Shaping a nanobody against Bacillus subtilis disulfide bond formation protein D

Our target was disulfide bond formation protein D from Bacillus subtilis. The site combined a helical stretch with neighbouring loops, mixing nonpolar side chains with polar and charged ones. All structures and outcomes here came from computer prediction, and none was measured at the bench.

The target sequence: NDAVSGQPSIKGQPVLGKDDAPVTVVEFGDYKCPSCKVFNSDIFPKIQKDFIDKGDVKFSFVNVMFHGKGSRLAALASEEVWKEDPDSFWDFHEKLFEKQPDTEQEWVTPGLLGDLAKSTTKIKPETLKENLDKETFASQVEKDSDLNQKMNIQATPTIYVNDKVIKNFADYDEIKETIEKELKGK

The starting nanobody: QVQLQESGGGLVQAGGSLRLSCTTSGFTFSDYINSWFRQAPGEEREFVGRILSSGSTTRYADSVKGRFTISRDNAKNTFYLQMNSLKTEDTAVYYCAALGASDSPRYWGQGTQVTVSS

The predicted pose of the binder on its target:
């Protein structure tokens, strides 16, 4: 993992947790990435329980689009949800990863994204689909792409704890210890 | 080249036990996440369970919780699925799968048949 050390900016990015949390965790992730789905299902809930819910950590997600049109479509939808219904973003985010199939197939469609928005947000499916077609939120997706390039993101998920890059996203002990060290330094 | 090979399938009576093995080559074993899937005739392939690369985090489908256990042996480059209290509903082809720590494809074994008779 050749990602650049240094704290990535979360300006304009989705954030979960208290604004004044002393430690920031950032995931660079792709909704079509199988490893990102594993992180969301198996690791993220531990971070939430042990740190986010206690006010120690705020968490942010930055879109990476390594899997073609589907990755971009998902990213556009997620940016719209964050802009238009931020209170619903994290439920939408979680449910979108849950929709990723376990076998290889194309699965991200405007229809699926519209149905998901209907069930998890205040956004009307027709509004979301129109914005996907027009790429209304392309500038936010390009901003994420610029940050990915700046940080030299070469793999997903890439997890930052403040300015530190996690070596193994699937090793919760590493993540926990890194967060705990950062908390002590505050 | 990544290769996975399942073994240990067969015929067993309901209430019995089987242990499936998945031997691996072509990757650094400690870096990979193991999942087990199964597929009964005419059905979609379904998730059974997963063990992460550290070995300390596991996840199981509700239908197998408490009966199936996934483990790994780094010295033998092998993943295991211990299946206890087997039911006729557990009859399926069982697939070992591996996923790297980065944006890699999921790799699949060829599958091994498990048949649970009443």
């Amino acid at each position: 993992n050749d990602a650049v050390s240094g704290q990535p900016s979360i300006k304009g990015q989705p954030v979960l947790g208290k604004d004044d949390a002393p430690v920031t965790v950032v995931e660079f992730g792709d909704y079509k990435c199988p490893s990102c789905k594993v992180f969301n299902s198996d690791i993220f809930p531990k971070i939430q329980k042990d740190f986010i819910d206690k006010g120690d950590v705020k968490f942010s997600f930055v879109n990476v689009m390594f899997h073609g049109k589907g990755s971009r479509l998902a990213a556009l939808a997620s940016e719209e949800v964050w802009k238009e219904d931020p209170d619903s973003f994290w439920d939408f985010h979680e449910k979108l990863f849950e929709k990723q199939p376990d076998t290889e197939q194309e699965w991200v469609t405007p229809g699926l994204l519209g149905d998901l928005a209907k069930s998890t947000t205040k956004i009307k499916p027709e509004t979301l689909k129109e914005n996907l077609d027009k790429e209304t939120f392309a500038s936010q997706v390009e901003k994420d792409s610029d940050l990915n390039q700046k940080m030299n993101i070469q793999a997903t998920p890439t997890i930052y704890v403040n300015d530190k890059v996690i070596k193994n996203f699937a090793d919760y002990d590493e993540i926990k210890e890194t967060i705990e060290k950062e908390l002590k330094g505050k | 080249q990544v290769q996975l090979q399942e073994s240990g399938g067969g015929l067993v009576q309901a209430g019995g036990s089987l242990r499936l093995s998945c031997t691996t080559s072509g990757f650094t074993f400690s870096d990979y996440i193991n999942s087990w899937f199964r597929q009964a005739p005419g059905e979609e392939r379904e998730f059974v369970g997963r063990i992460l690369s550290s070995g300390s985090t596991t996840r199981y489908a509700d239908s197998v919780k408490g009966r199936f256990t996934i483990s790994r042996d780094n010295a033998k480059n092998t993943f295991y699925l211990q299946m206890n209290s087997l039911k006729t509903e557990d009859t399926a082809v069982y697939y070992c799968a591996a996923l790297g720590a980065s944006d890699s494809p999921r790799y699949w074994g060829q599958g091994t048949q498990v048949t649970v008779s009443s």

Residues were numbered sequentially along each chain, without an antibody scheme. At the outset, the nanobody's CDR1 lay against target Phe169 and Ala170. CDR2 spanned that loop and the helix around target Asp42, while CDR3 reached target Pro34, Ser35 and Thr156. Each mutant was built from, and compared with, the best design so far, which we'll call the parent.

1. Isoleucine in place of Thr57, in CDR2, together with valine in place of Ala101, in CDR3, was predicted to improve binding slightly. The threonine had only grazed target Asp42 and Lys46, and the alanine target Ser35 and Phe169. Now Ile57 rested against target Lys46 and Val101 against target Asn168. Added nonpolar surface probably helped, though the two contributions could not be separated. This mutant became the parent.

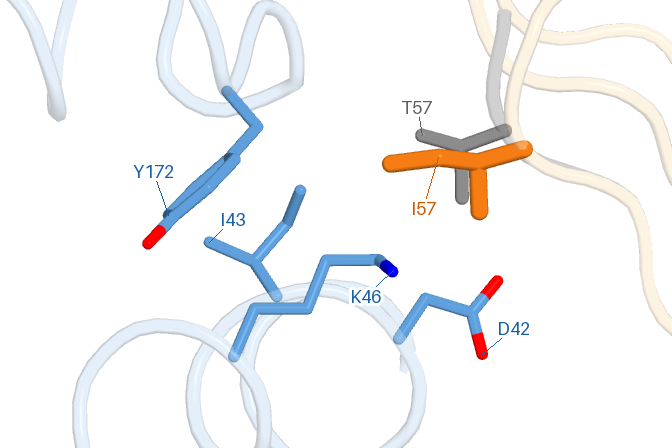
Isoleucine (orange) in place of Thr57 (gray), with target Asp42, Ile43, Lys46 and Tyr172 in blue. Only one of the repeated predictions is pictured each time, with dashes for its possible hydrogen bonds; the discussion ignores those that don't recur across predictions.

2. Alanine in place of Val101, a reversion, was predicted to impair binding. The smaller side chain lost target Asn168 and merely brushed the surface, while binder Asp103 lost its packing against target Ala155 and Thr156. Valine's extra methyl groups apparently filled useful space, and we kept them.

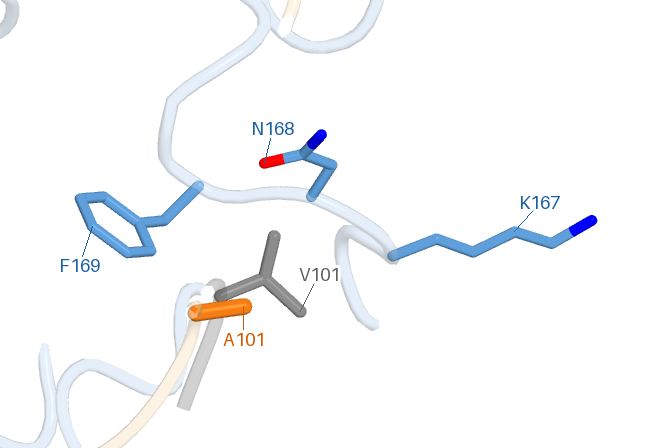
Alanine in place of Val101, with target Lys167, Asn168 and Phe169.

3. With aspartate in place of Ser54, in CDR2, and tyrosine in place of Arg106, in CDR3, predicted binding stayed about the same. Ser54 had made no lasting contact, whereas Asp54 sat near the like charges of target Asp171 and Asp173. Tyr106 leaned on target Pro34, which the arginine had hardly reached. A penalty might have cancelled a gain, or neither might have mattered. The parent stood.

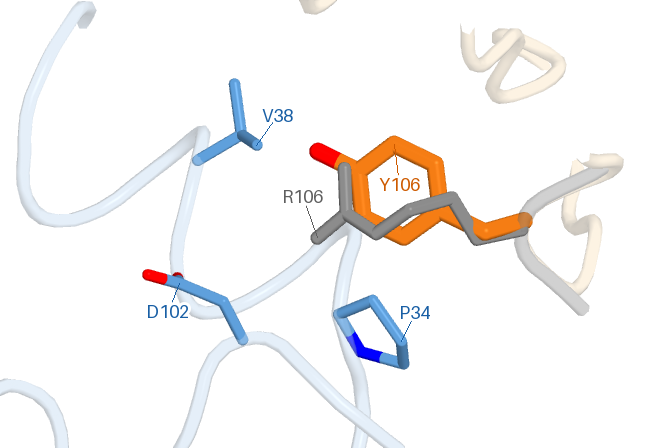
Tyrosine in place of Arg106, with target Pro34, Val38 and Asp102.

4. Threonine in place of Asp103, in CDR3, was predicted to be harmless, but brought no gain. The aspartate had hydrogen-bonded to target His67, lain against target Ala155 and Thr156, and paired backbones with the latter. Threonine held no consistent contact, so those interactions seemed more dispensable than they looked. The parent kept its aspartate.

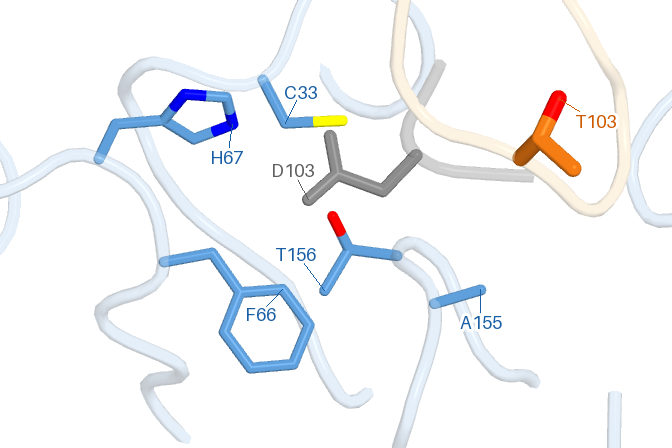
Threonine in place of Asp103, with target Cys33, Phe66, His67, Ala155 and Thr156.

5. Two CDR2 replacements, lysine in place of Arg50 and valine in place of Leu52, were predicted to impair binding severely. Arg50 had lain along target Val38, hydrogen-bonded to target Ser41 and formed a salt bridge with target Asp42, while Leu52 had touched target Ile43. With both shortened, the nanobody could not be placed reliably. We dropped the pair, unable to blame either alone.

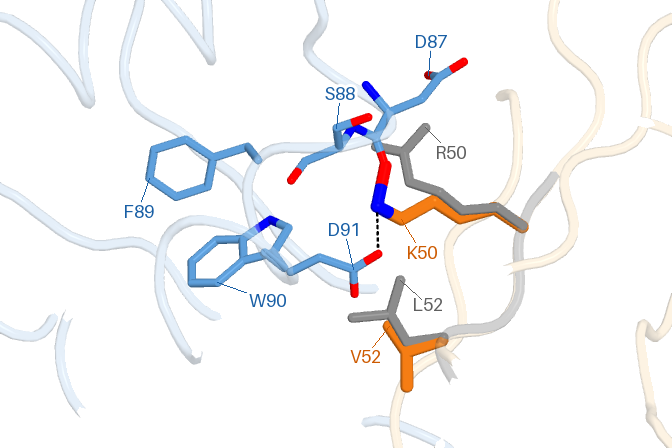
Lysine in place of Arg50 and valine in place of Leu52, with the old binder overlaid on the new pose beside target Asp87, Ser88, Phe89, Trp90 and Asp91.

6. Isoleucine in place of Asp103 was predicted to be harmful. It nestled against target Phe66, Gln154 and Ala155 but gave up the aspartate's hydrogen bonds. Since threonine had shed those bonds without cost, the likelier problem was a bulkier, wholly nonpolar side chain in a partly polar spot. Aspartate stayed.

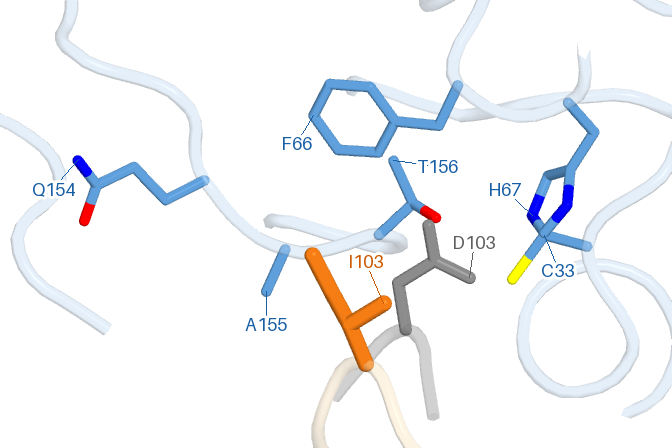
Isoleucine in place of Asp103, with target Cys33, Phe66, His67, Gln154, Ala155 and Thr156.

7. For tyrosine in place of Arg50, the prediction was impaired binding. Tyrosine still met target Val38 and hydrogen-bonded to target Ser41 and Asp42, but a neutral ring could not supply the salt bridge. Binder Leu52 also came away from target Ile43, suggesting that shape mattered alongside charge. We retained arginine.

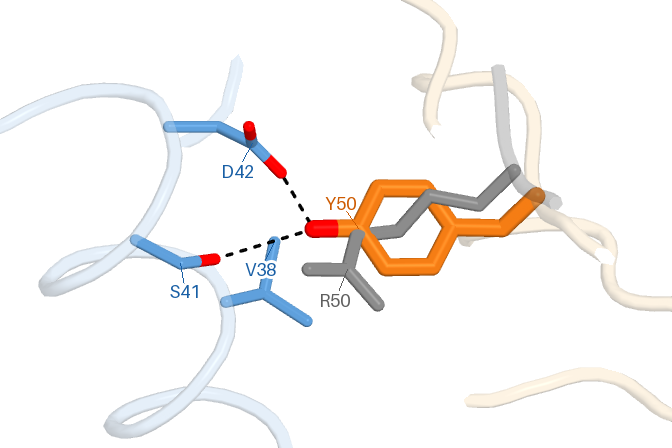
Tyrosine in place of Arg50, with target Val38, Ser41 and Asp42.

8. Tyrosine in place of Arg106, this time alone, was predicted to improve binding. Where arginine had skimmed target Pro34 and Asp102, tyrosine settled on the proline, a common partner for aromatic rings. Binder Ile57 also gained target Tyr172. By inference, Asp54 had masked this benefit in the third mutant, probably through charge repulsion. Tyr106 joined the parent.

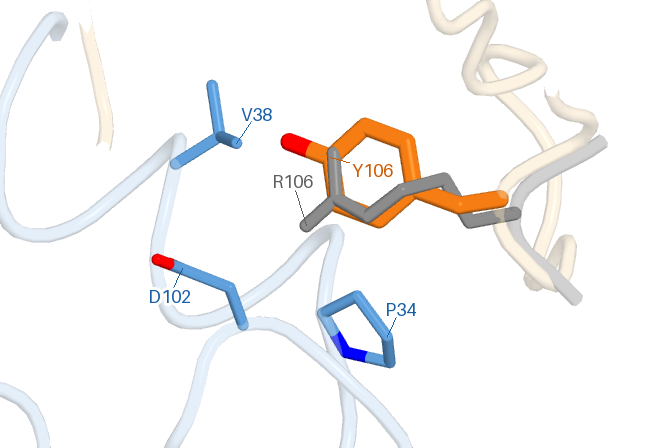
Tyrosine in place of Arg106, with target Pro34, Val38 and Asp102.

9. Methionine in place of Val101 was predicted to be harmful. In this parent, valine touched both target Asn168 and Phe169, and methionine kept only the asparagine. As alanine had also fared worse, the position seemed to suit a compact, branched side chain over a tiny or a long, flexible one. Valine remained.

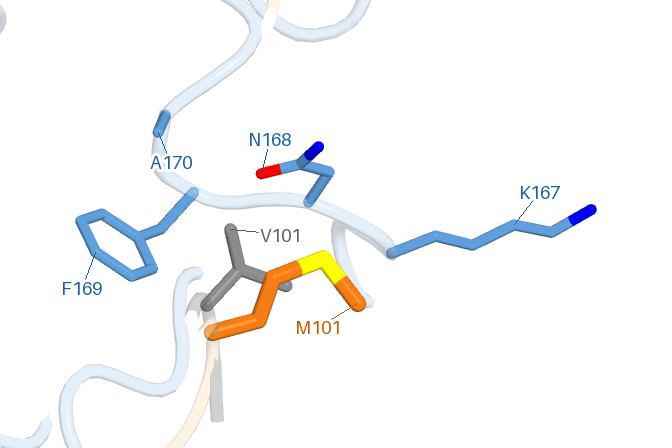
Methionine in place of Val101, with target Lys167, Asn168, Phe169 and Ala170.

10. Next came tyrosine in place of Leu52 with methionine in place of Leu99, a pair predicted to impair binding greatly. Leu52 had fitted against target Asp42, Ile43 and Ala170, and Leu99, in CDR3, against target Pro34 and Ser35. No trustworthy arrangement of the mutant complex emerged, so crowding by the ring was only a guess. Neither replacement was kept.

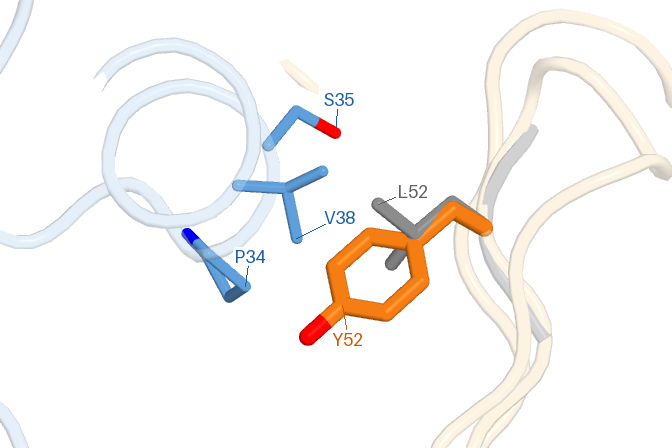
Tyrosine in place of Leu52, with the old binder overlaid on the new pose beside target Pro34, Ser35 and Val38.

11. Lysine in place of Arg50, this time alone, was predicted to be very harmful. Lysine preserved the salt bridge to target Asp42 but lost target Val38 and Ser41, and binder Arg59 lost its hydrogen bond to that serine's backbone. Charge alone evidently fell short: arginine's broad guanidinium group probably served several partners at once. This replacement could have accounted for much of the fifth mutant's loss, and we discarded it.

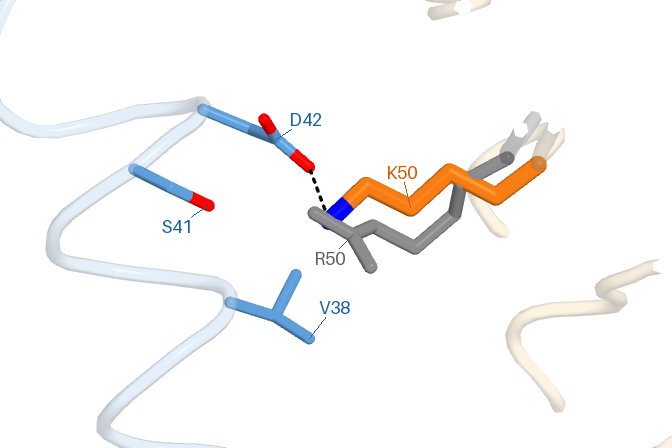
Lysine in place of Arg50, with target Val38, Ser41 and Asp42.

12. Combining threonine in place of Ile57 with isoleucine in place of Asp103 was predicted to impair binding. Thr57 held target Lys46 but lost target Tyr172. Ile103 gained target Phe66 but lacked the backbone hydrogen bond to target Thr156. Because Ile103 had already been unfavorable alone, any cost of Thr57 remained uncertain. The parent was unchanged.

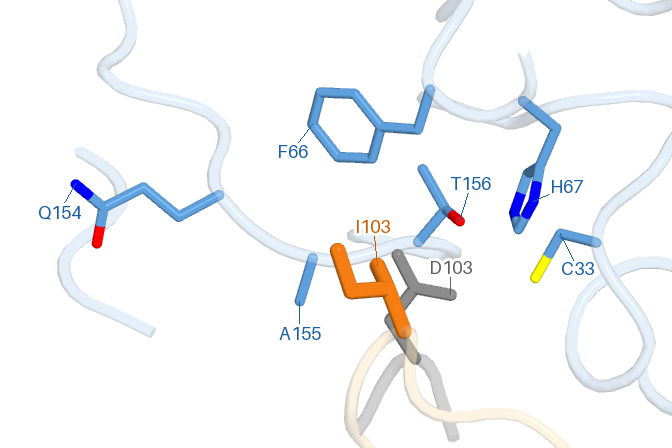
Isoleucine in place of Asp103, with target Cys33, Phe66, His67, Gln154, Ala155 and Thr156.

13. By itself, methionine in place of Leu99 was predicted to be harmless, leaving binding much as before. It kept leucine's contacts with target Pro34 and Ser35 and added target Val38, but binder Tyr106 lost the proline, perhaps an even trade. That pointed to Tyr52 as the likely trouble in the tenth mutant. We stayed with leucine.

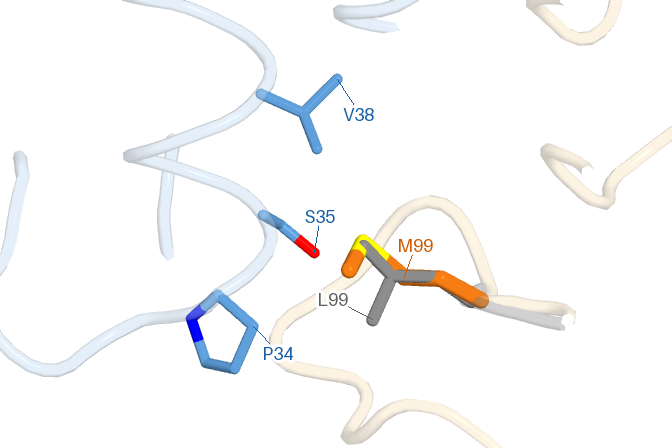
Methionine in place of Leu99, with target Pro34, Ser35 and Val38.

14. Arginine in place of Pro105, in CDR3, was predicted to be helpful. Neither residue made a persistent target contact, so direct interactions offered no explanation. Removing proline's backbone constraint may have let the loop resettle: binder Ser104 gained a hydrogen bond to the backbone of target Ser35, while binder Leu99 and Gly100 let go of that serine. Farther off, binder Ile33 gained target Val38, and binder Ser54 target Asp171. This mutant became the parent.

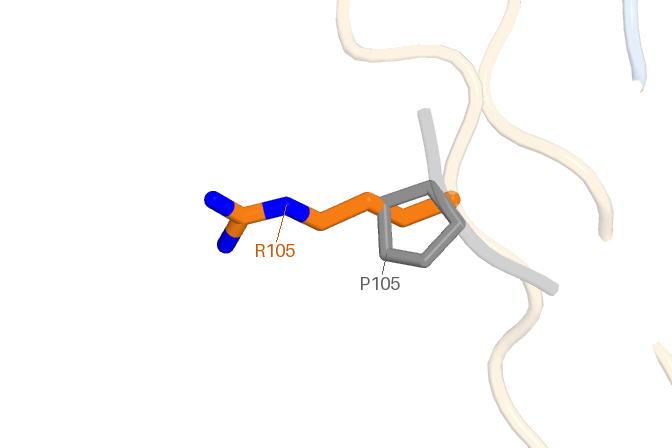
Arginine in place of Pro105, with no target residue near enough to be drawn.

15. With isoleucine in place of Tyr106, binding was predicted to be sharply impaired. Both side chains touched target Pro34, so contact alone did not explain the gap, though a flat ring may have covered the proline better. Binder Ile33 and Ser54 also lost their recent gains, suggesting a wider shift. Tyrosine stayed.

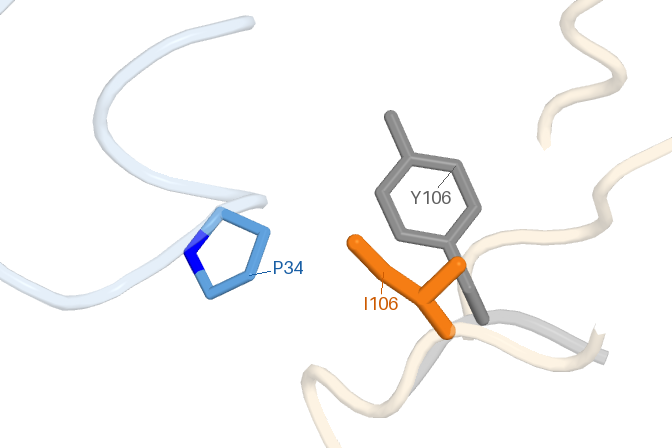
Isoleucine in place of Tyr106, with target Pro34.

16. Tryptophan in place of Ile33, in CDR1, plus glutamine in place of Leu99 was predicted to be very harmful. Trp33 kept isoleucine's contacts with target Val38, Phe169 and Ala170 and added target Ser35. Gln99 traded packing against target Pro34 for a hydrogen bond to that serine. Excess bulk, lost nonpolar contact or both could have been responsible, and neither replacement was carried forward.

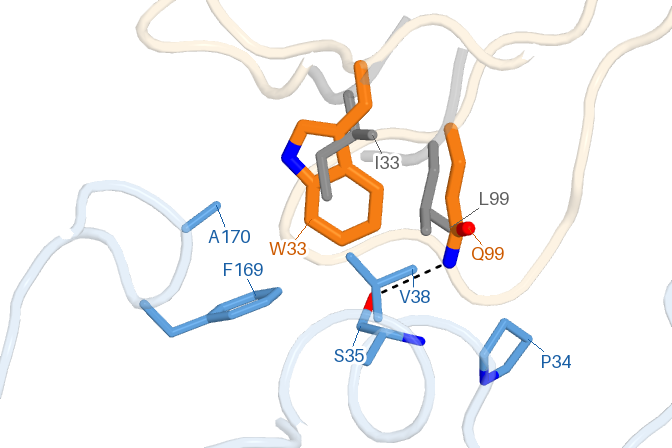
Tryptophan in place of Ile33 and glutamine in place of Leu99, with target Pro34, Ser35, Val38, Phe169 and Ala170.

The best design overall was the fourteenth mutant, carrying Ile57, Val101, Arg105 and Tyr106. It was predicted to bind far better than the starting nanobody, with a confidently modelled interface.

Its sequence: QVQLQESGGGLVQAGGSLRLSCTTSGFTFSDYINSWFRQAPGEEREFVGRILSSGSITRYADSVKGRFTISRDNAKNTFYLQMNSLKTEDTAVYYCAALGVSDSRYYWGQGTQVTVSS

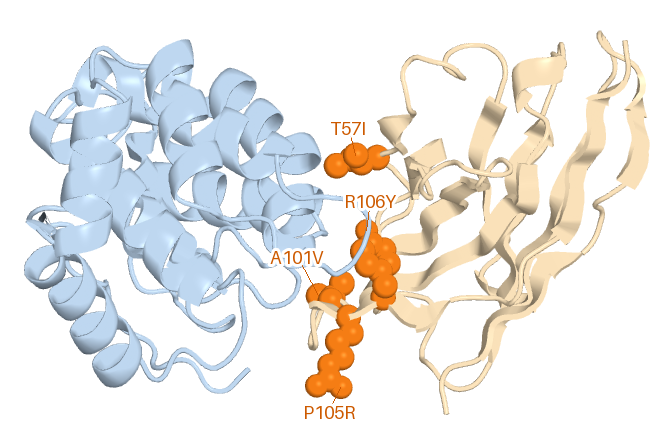
The whole final complex, with the target pale blue, the binder pale orange and side chains that differ from the start as orange spheres.

So what did this target want? At its helix, the predictions favored arginine at binder position 50, engaging target Val38, Ser41 and Asp42 together, with binder Arg59 adding another salt bridge. Around these sat medium-sized nonpolar binder residues: Ile33 and Leu52 between the helix and the target's Phe169 loop, Val101 on that loop, and Ile57 against target Lys46 and Tyr172. Of those, only the valine was tested alone. Over target Pro34, the predictions favored tyrosine at binder position 106 and accepted leucine or methionine at 99. They preferred arginine to proline at 105, probably for loop shape, and allowed aspartate or threonine at 103.

In the binder, they argued against lysine or tyrosine at 50, alanine or methionine at 101, and isoleucine at 103 or 106. Less directly, they warned against a large ring at 52, tryptophan at 33 paired with glutamine at 99, and a negative charge at 54, beside the target's Asp171 and Asp173.